# Fitting a minibinder to a Verrucomicrobiota glutaredoxin domain

A surface that mixes greasy and charged side chains poses a chemical problem: a binder has to cover the nonpolar parts without stranding the polar groups between them. This site, on a glutaredoxin domain-containing protein from Verrucomicrobiota, is such a surface. Methionines, an isoleucine and a tryptophan share it with lysines, an arginine, aspartates and exposed loop backbone.

Target sequence: MPQPLPVLYTKPGCPWCTQALEYFAAQGVKLDVRDVIADMHQMRQLVAITGQSKCPSFRYGDFIVADFGVDEFINKARKHPAVCAELGLKV

Starting minibinder, 93 residues: GDGDDDDDKGFSPAEKEQLLKYTFESMLADFLPKPGYAAAAADSPAARALRRRRLRRAARYYYRVLLRRVRKYAAAERRHLERLLRRMFGAVL

The two are predicted to dock like this:
């Protein structure tokens, strides 16, 4: 039963987005990366999901982390061991 | 208007305007402290100057991207949204 890839909402020139991409690559996590500047549909979806327009923001099913740094993401992911197991995240 | 046929189909004029504002706000957020990140970094004149240069570079890029998008809209909507972009980005550029 394939699960959809986690979504990372990004924008060009965002250092925190670069750090997030590097983190997930190092963890071996494949992402559906979406550019909210290039695609207005993605900005609308980001705002609908998070209530804000800030990047990076992460969604995997009901697990949502808005406007994060990598340390904040790790702390939140630790509270969701099923998500970590599904994604192969070591937190 | 009558010409919203490709990339932005399904957006009302009000939605297009709001999404442009969200994009501008998203750009600005990169140059403000993040919630939960209490930076103790010195706010030296050099650091402020670098931050201003980075903001202007981002603003030029984002303004170009958004203007290209708006140029595809019908003339009346295009004129309105171009004025909005100039107002928002004019304070930065």
């Amino acid at each position: 039963m394939p699960q959809p890839l986690p979504v990372l909402y990004t924008k060009p020139g965002c250092p925190w987005c670069t750090q997030a991409l590097e983190y997930f690559a190092a963890q071996g996590v494949k992402l559906d990366v979406r550019d909210v500047i290039a695609d207005m549909h993605q900005m609308r979806q980001l705002v609908a999901i998070t209530g804000q327009s800030k990047c990076p923001s992460f969604r995997y099913g009901d697990f949502i982390v808005a406007d994060f740094g990598v340390d904040e993401f790790i702390n939140k992911a630790r509270k969701h061991p099923a998500v970590c197991a599904e994604l192969g995240l070591k937190v | 208007g009558d010409g919203d046929d490709d990339d932005d189909k399904g957006f009302s004029p009000a939605e297009k305007e709001q999404l442009l504002k969200y994009t501008f706000e998203s750009m600005l957020a990169d140059f403000l402290p993040k919630p939960g990140y209490a930076a103790a970094a010195a706010d030296s004149p050099a650091a402020r100057a670098l931050r201003r240069r980075r903001l202007r570079r981002a603003a030029r890029y984002y303004y170009r991207v958004l203007l290209r998008r708006v140029r595809k809209y019908a003339a009346a909507e295009r004129r309105h949204l171009e004025r909005l972009l100039r107002r928002m980005f004019g304070a930065v550029l």

All structures and all changes in binding described here are computed predictions, with no measurement to confirm them.

In the starting model, the binder's first helix runs past target Met40, Met43, Arg44, Ser53 and Lys11, while its second helix meets target Pro12 and Ile37. Each variant carries one mutation and is compared with the parent, meaning the best design up to that point.

## Along the target's Met40 helix

Leu19Asn, in the binder's first helix, is predicted to stabilize the complex. The leucine lies against target Met40, Met43 and Arg44. Asparagine keeps the Met40 contact, gives up Met43 and forms a hydrogen bond with Arg44. Binder Glu15 and Gln18 also draw in around that arginine, although binder Arg69 slips off Met40. An amide plausibly suits this border between nonpolar and charged surface. The variant becomes the parent.

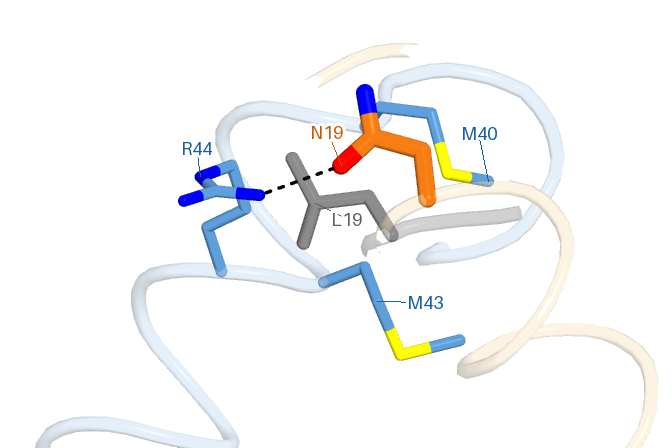
Leu19Asn beside target Met40, Met43 and Arg44, with the old side chain in gray, the new one in orange and target residues in blue. Dashes in these pictures mark polar contacts in a single prediction; the discussion ignores those that don't recur across predictions.

For Gly10Asp, in the loop before the first helix, the predicted effect is positive. Glycine has no lasting contact with the target, whereas aspartate hydrogen-bonds to target His41. Elsewhere, binder Arg69 returns to Met40 and binder Asp30 leaves target Trp16. The likely benefit is a short, acidic partner for the histidine where there was no side chain before. Asp10 is carried forward.

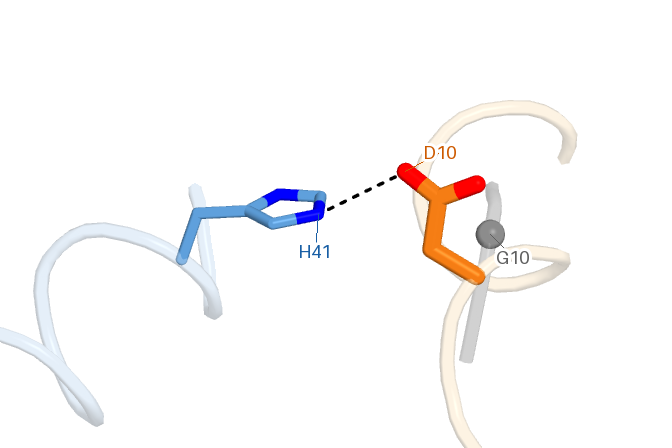
Gly10Asp with target His41.

Asn19Phe ranks about level with the parent. The ring spreads over target Ile37, Met40 and Met43, but Arg44 loses its hydrogen bonds to binder residues 18 and 19. Broader nonpolar coverage appears to make up for the lost polar contacts, so position 19 seems to have two workable solutions, each preferable to leucine. The parent keeps Asn19.

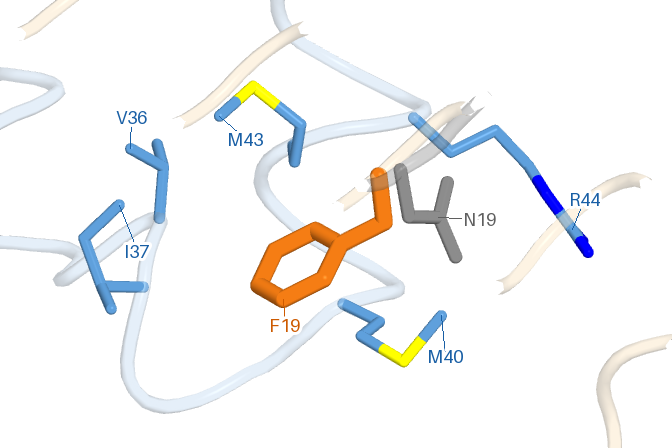
Asn19Phe among target Ile37, Met40, Met43 and Arg44.

## The Trp16 edge

Lys34Phe, in the loop after the binder's first helix, is predicted to be harmful. Lysine does two jobs here: its hydrocarbon stem rests against target Trp16 and Phe68, and its charged tip forms a salt bridge with target Asp67. Phenylalanine cannot pair with the aspartate and only grazes the tryptophan. The ring apparently gains too little to replace what the lysine supplies, and Lys34 stays.

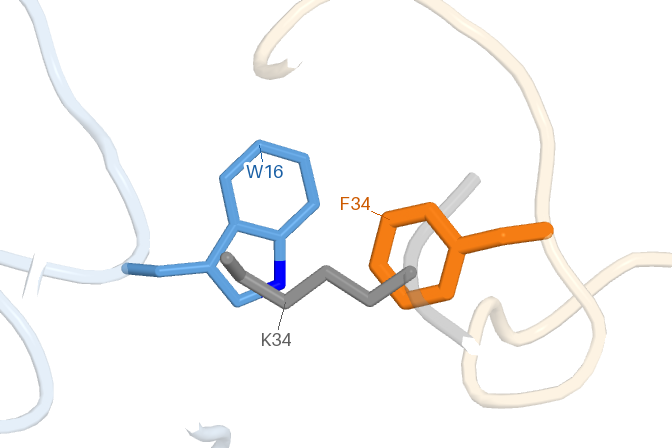
Lys34Phe near target Trp16, with the old binder overlaid on the new pose.

## The Ile37 loop and neighboring His41

Val65Arg, in the binder's second helix, ranks better than the parent. Valine hardly reaches target Ile37, while the longer arginine settles against it. The backbone of target Ala38 also gains hydrogen bonds, from binder Arg69 and from the backbone of binder Asp6, though this leaves Asp6 near the similarly charged target Asp39. Arginine forms no salt bridge in the model, so the gain may come from a closer fit along this loop. This variant is the new parent.

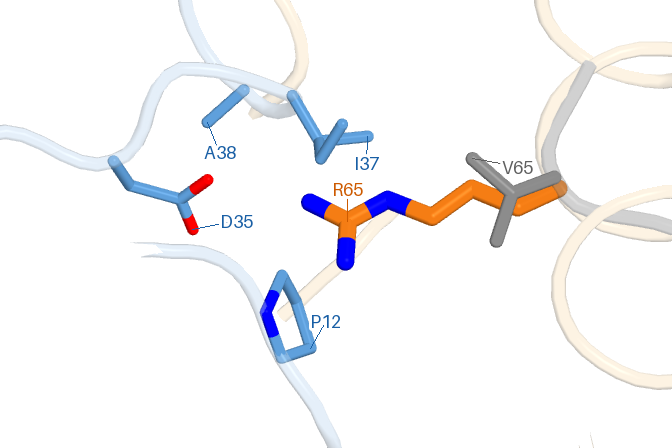
Val65Arg near target Pro12, Asp35, Ile37 and Ala38.

Back in the binder's opening loop, Asp10Gln is predicted to destabilize the complex. In the current parent, Asp10 simply rests against target His41. Glutamine both touches the histidine and hydrogen-bonds to it, so that bond alone cannot be what makes a residue favorable here. Meanwhile, binder Asp6 loses its link to target Ala38, and binder Asn19 its hydrogen bond to target Arg44. Aspartate's charge or shorter reach may suit the position better, and it is retained.

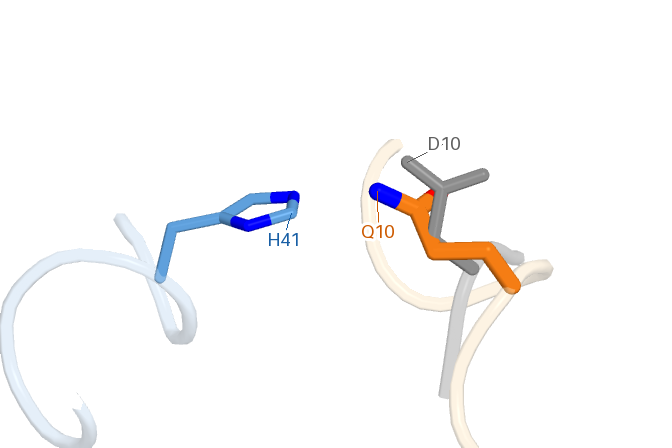
Asp10Gln with target His41.

The predicted effect of Arg65Ile is negative. Arginine lies on target Ile37, but isoleucine finds no consistent contact with the target, and the hydrogen bonds from binder Asp6 and Arg69 to target Ala38 disappear. Placing a hydrophobic residue opposite a hydrophobic patch seems to achieve little if the two do not meet. Arg65 remains.

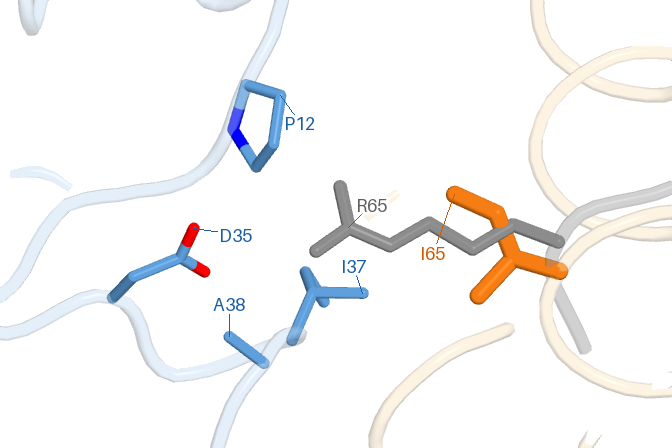
Arg65Ile near target Pro12, Asp35, Ile37 and Ala38.

Phe11Ala, just ahead of the binder's first helix, ranks worse. The phenylalanine ring covers target Met40, His41 and Arg44, whereas alanine merely brushes Met40 and Arg44. The damage spreads: binder Glu15 loses its salt bridge to Arg44, and binder Gln18 its hydrogen bond. This suggests that the ring both buries surface and holds the arginine where its polar partners can reach it. The mutation is dropped.

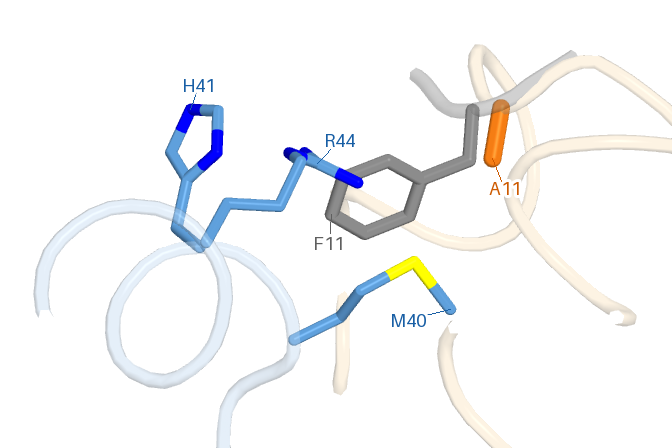
Phe11Ala against target Met40, His41 and Arg44.

## Around Lys11 and Pro12

Asp30Val, in the binder's first helix, is predicted to destabilize the complex severely. Aspartate forms a salt bridge with target Lys11, and valine trades this for a nonpolar contact with target Trp16. Taking the countercharge away from a lysine within an interface is often costly, and that probably outweighs the new packing. The parent keeps Asp30.

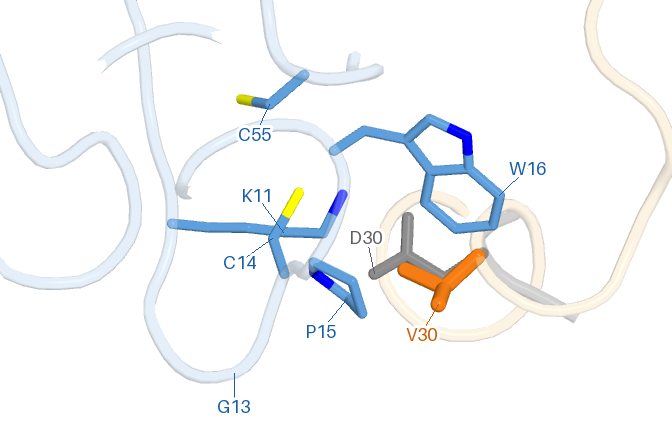
Asp30Val near target Lys11, Cys14, Pro15 and Trp16.

With Arg65Tyr in the second helix, the predicted effect is strongly negative. Tyrosine touches target Ile37 just as arginine does, so reaching that residue is not sufficient. Binder Asp6 lets go of target Ala38, and binder Ser26 no longer packs against target Lys11. A broad, rigid ring may be hard to accommodate here, but the contacts do not account for the size of the penalty. The variant is set aside.

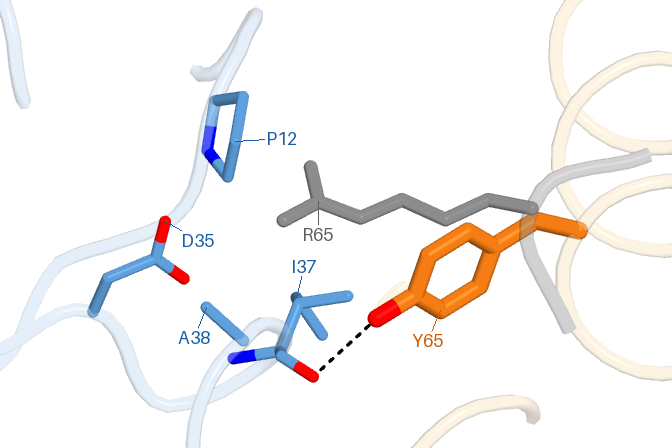
Arg65Tyr near target Pro12, Asp35, Ile37 and Ala38.

## The Met43, Val47 and Ser53 patch

Tyr22Pro, in the binder's first helix, ranks far below the parent. Tyrosine spans target Met43, Val47 and Ser53. Proline keeps the Met43 contact and a backbone hydrogen bond to Ser53, but leaves the rest of the patch uncovered, and binder Gln18 loses its bond to target Arg44. Proline also lacks the backbone NH that a helix needs, so strain in the binder probably adds to the loss of packing. Tyr22 stays.

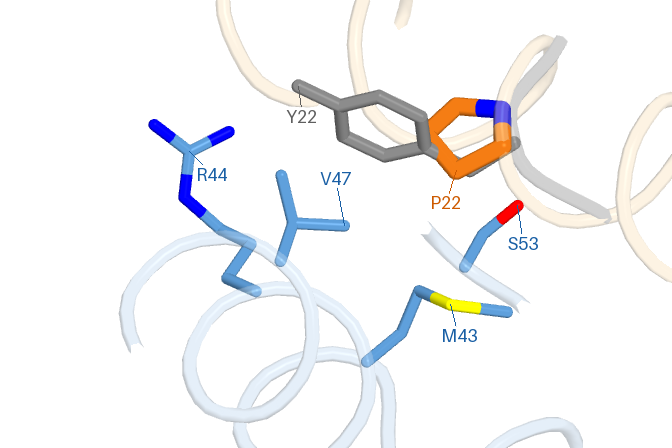
Tyr22Pro beside target Met43, Arg44, Val47 and Ser53.

## The second helix and the loop beyond it

Ala74Pro is predicted to be harmless, with no real gain either. Neither residue makes a sustained contact with the target, and the rest of the interface is unchanged. A loop away from the binding surface can plausibly absorb proline's fixed geometry more easily than an interface helix can. The parent is left as it is.

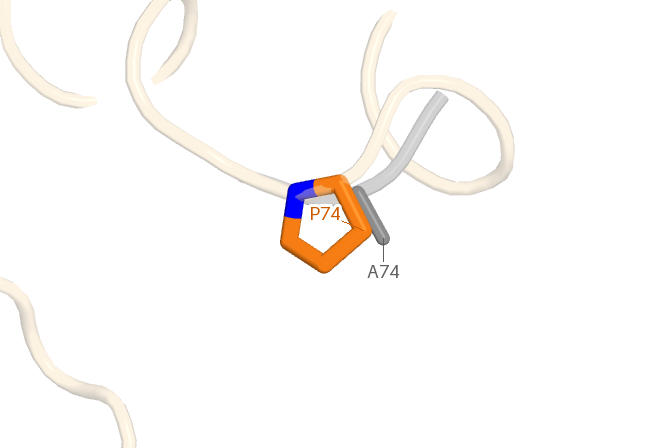
Ala74Pro, with no target residue close enough to be drawn.

Arg69Lys, in the binder's second helix, is predicted to be harmful. Arginine hydrogen-bonds to the backbone of target Ile37 and Ala38 while lying against target Met40. Lysine makes neither bond and only skims the methionine, and binder Thr23 also comes away from Ile37. Since the charge is conserved, the important feature seems to be arginine's flat guanidinium group, which can donate hydrogen bonds to neighboring carbonyls at once. Arg69 is kept.

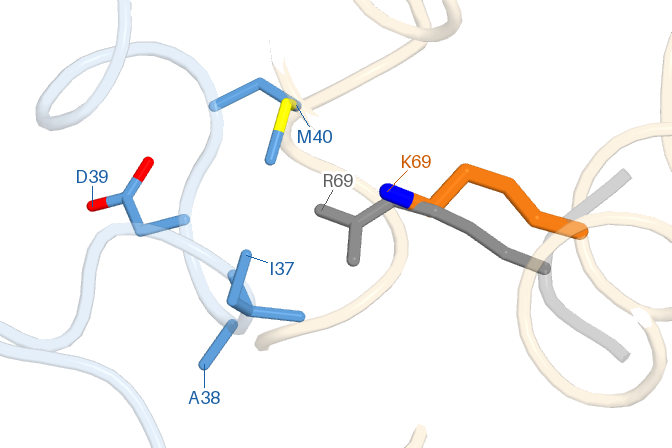
Arg69Lys beside target Ile37, Ala38, Asp39 and Met40.

For Arg65Thr, the predicted effect is roughly neutral. Threonine preserves the contact with target Ile37. The link between binder Asp6 and target Ala38 goes, as it does with isoleucine and tyrosine, so its loss cannot by itself explain their penalties. New contacts at the other end of the site may compensate: binder Asp30 makes a backbone hydrogen bond with target Trp16, and binder Pro35 meets target Asp67 and Gly69. Position 65 evidently needs neither a positive charge nor a long side chain, but with no advantage to threonine, Arg65 stays.

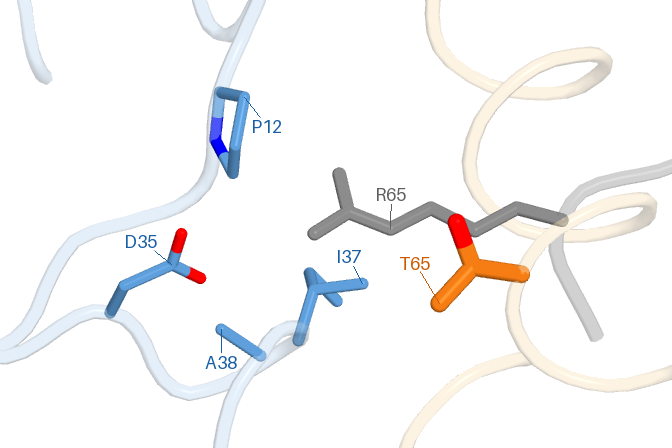
Arg65Thr near target Pro12, Asp35, Ile37 and Ala38.

## The first helix opposite Ser53

Ser26Val ranks far worse than the parent. The binder's serine hydroxyl hydrogen-bonds to target Lys11 and to the backbone of target Ser53. Valine loses those bonds, keeping only the backbone link to Lys11, even as it extends its packing to target Ile37 and Met43. Binder Tyr22 also detaches from Ser53. The likely cost is that polar target groups are now covered by a side chain that cannot satisfy them. The mutation is not kept.

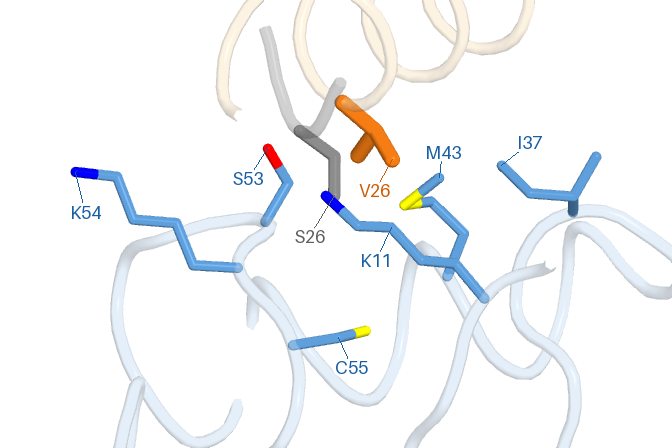
Ser26Val among target Lys11, Ile37, Met43 and Ser53.

Tyr22Ile, one helical turn earlier, is predicted to destabilize the complex. Of the target residues that tyrosine covers, isoleucine reaches Met43 but neither Val47 nor Ser53, and the salt bridge from binder Glu15 to target Arg44 is lost as well. Isoleucine fits a helix more comfortably than proline, which may explain its milder penalty, yet both results point to a need for the ring's reach. The parent retains Tyr22.

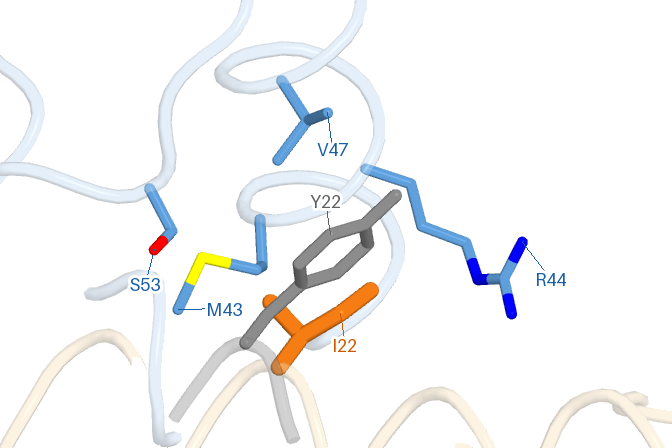
Tyr22Ile beside target Met43, Arg44, Val47 and Ser53.

Ser26Thr leaves the ranking essentially unchanged. Threonine reproduces serine's hydrogen bonds to target Lys11 and the Ser53 backbone, and the only loss is the backbone bond from binder Tyr22 to Ser53. Threonine is almost the same shape as valine, so the contrast between them suggests that branching is tolerated and the hydroxyl is what matters. Ser26 remains in the parent.

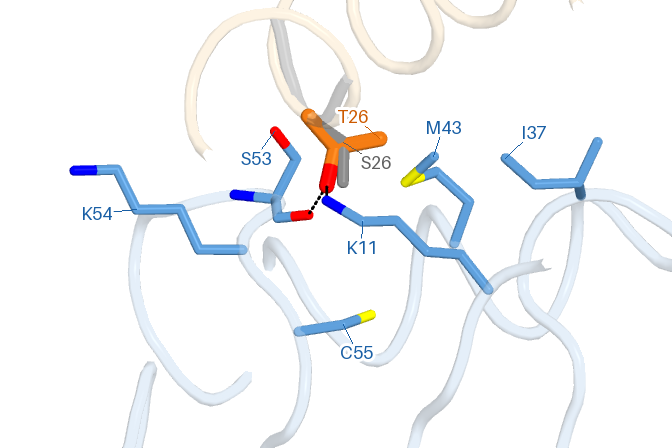
Ser26Thr among target Lys11, Ile37, Met43 and Ser53.

## What the site asks of a binder

The best design overall combines Leu19Asn, Gly10Asp and Val65Arg. It ranks far better than the starting design, and its interface is modelled with confidence.

Final sequence: GDGDDDDDKDFSPAEKEQNLKYTFESMLADFLPKPGYAAAAADSPAARALRRRRLRRAARYYYRRLLRRVRKYAAAERRHLERLLRRMFGAVL

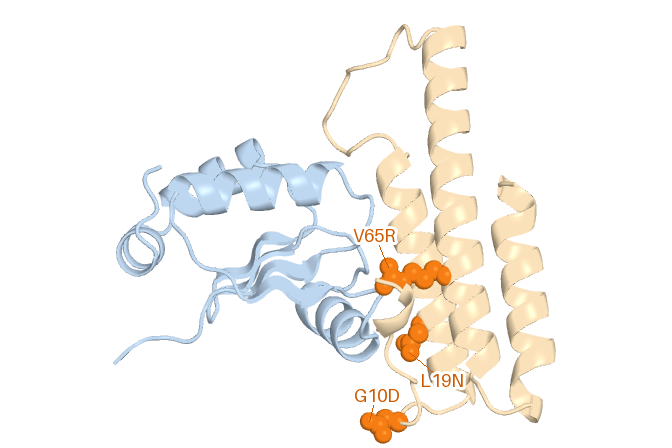
The final complex, with the target in pale blue, the binder in pale orange and the side chains that differ from the start as orange spheres.

The predictions favor aromatic rings at two binder positions: Phe11 over target Met40, His41 and Arg44, and Tyr22 across target Met43, Val47 and Ser53. Between them, position 19 can take either an asparagine that bonds to Arg44 or a phenylalanine that covers more of the nonpolar surface. Next to target His41, aspartate at position 10 is preferred to glycine or glutamine.

Elsewhere, the predictions favor precise polar partners. Binder position 26 needs a small hydroxyl side chain for target Lys11 and Ser53, Asp30 supplies the countercharge for Lys11, and Lys34 pairs with target Asp67. Along the target's Ile37 loop, position 69 calls for arginine to bond to the backbone, while position 65 does about equally well with arginine or threonine and less well with valine, isoleucine or especially tyrosine.

The changes to avoid, by these predictions, are shrinking the aromatic anchors, putting proline at position 22 in the first helix, and trading the hydroxyl at 26 or the charges at 30 and 34 for hydrophobic side chains, even where doing so adds nonpolar contact.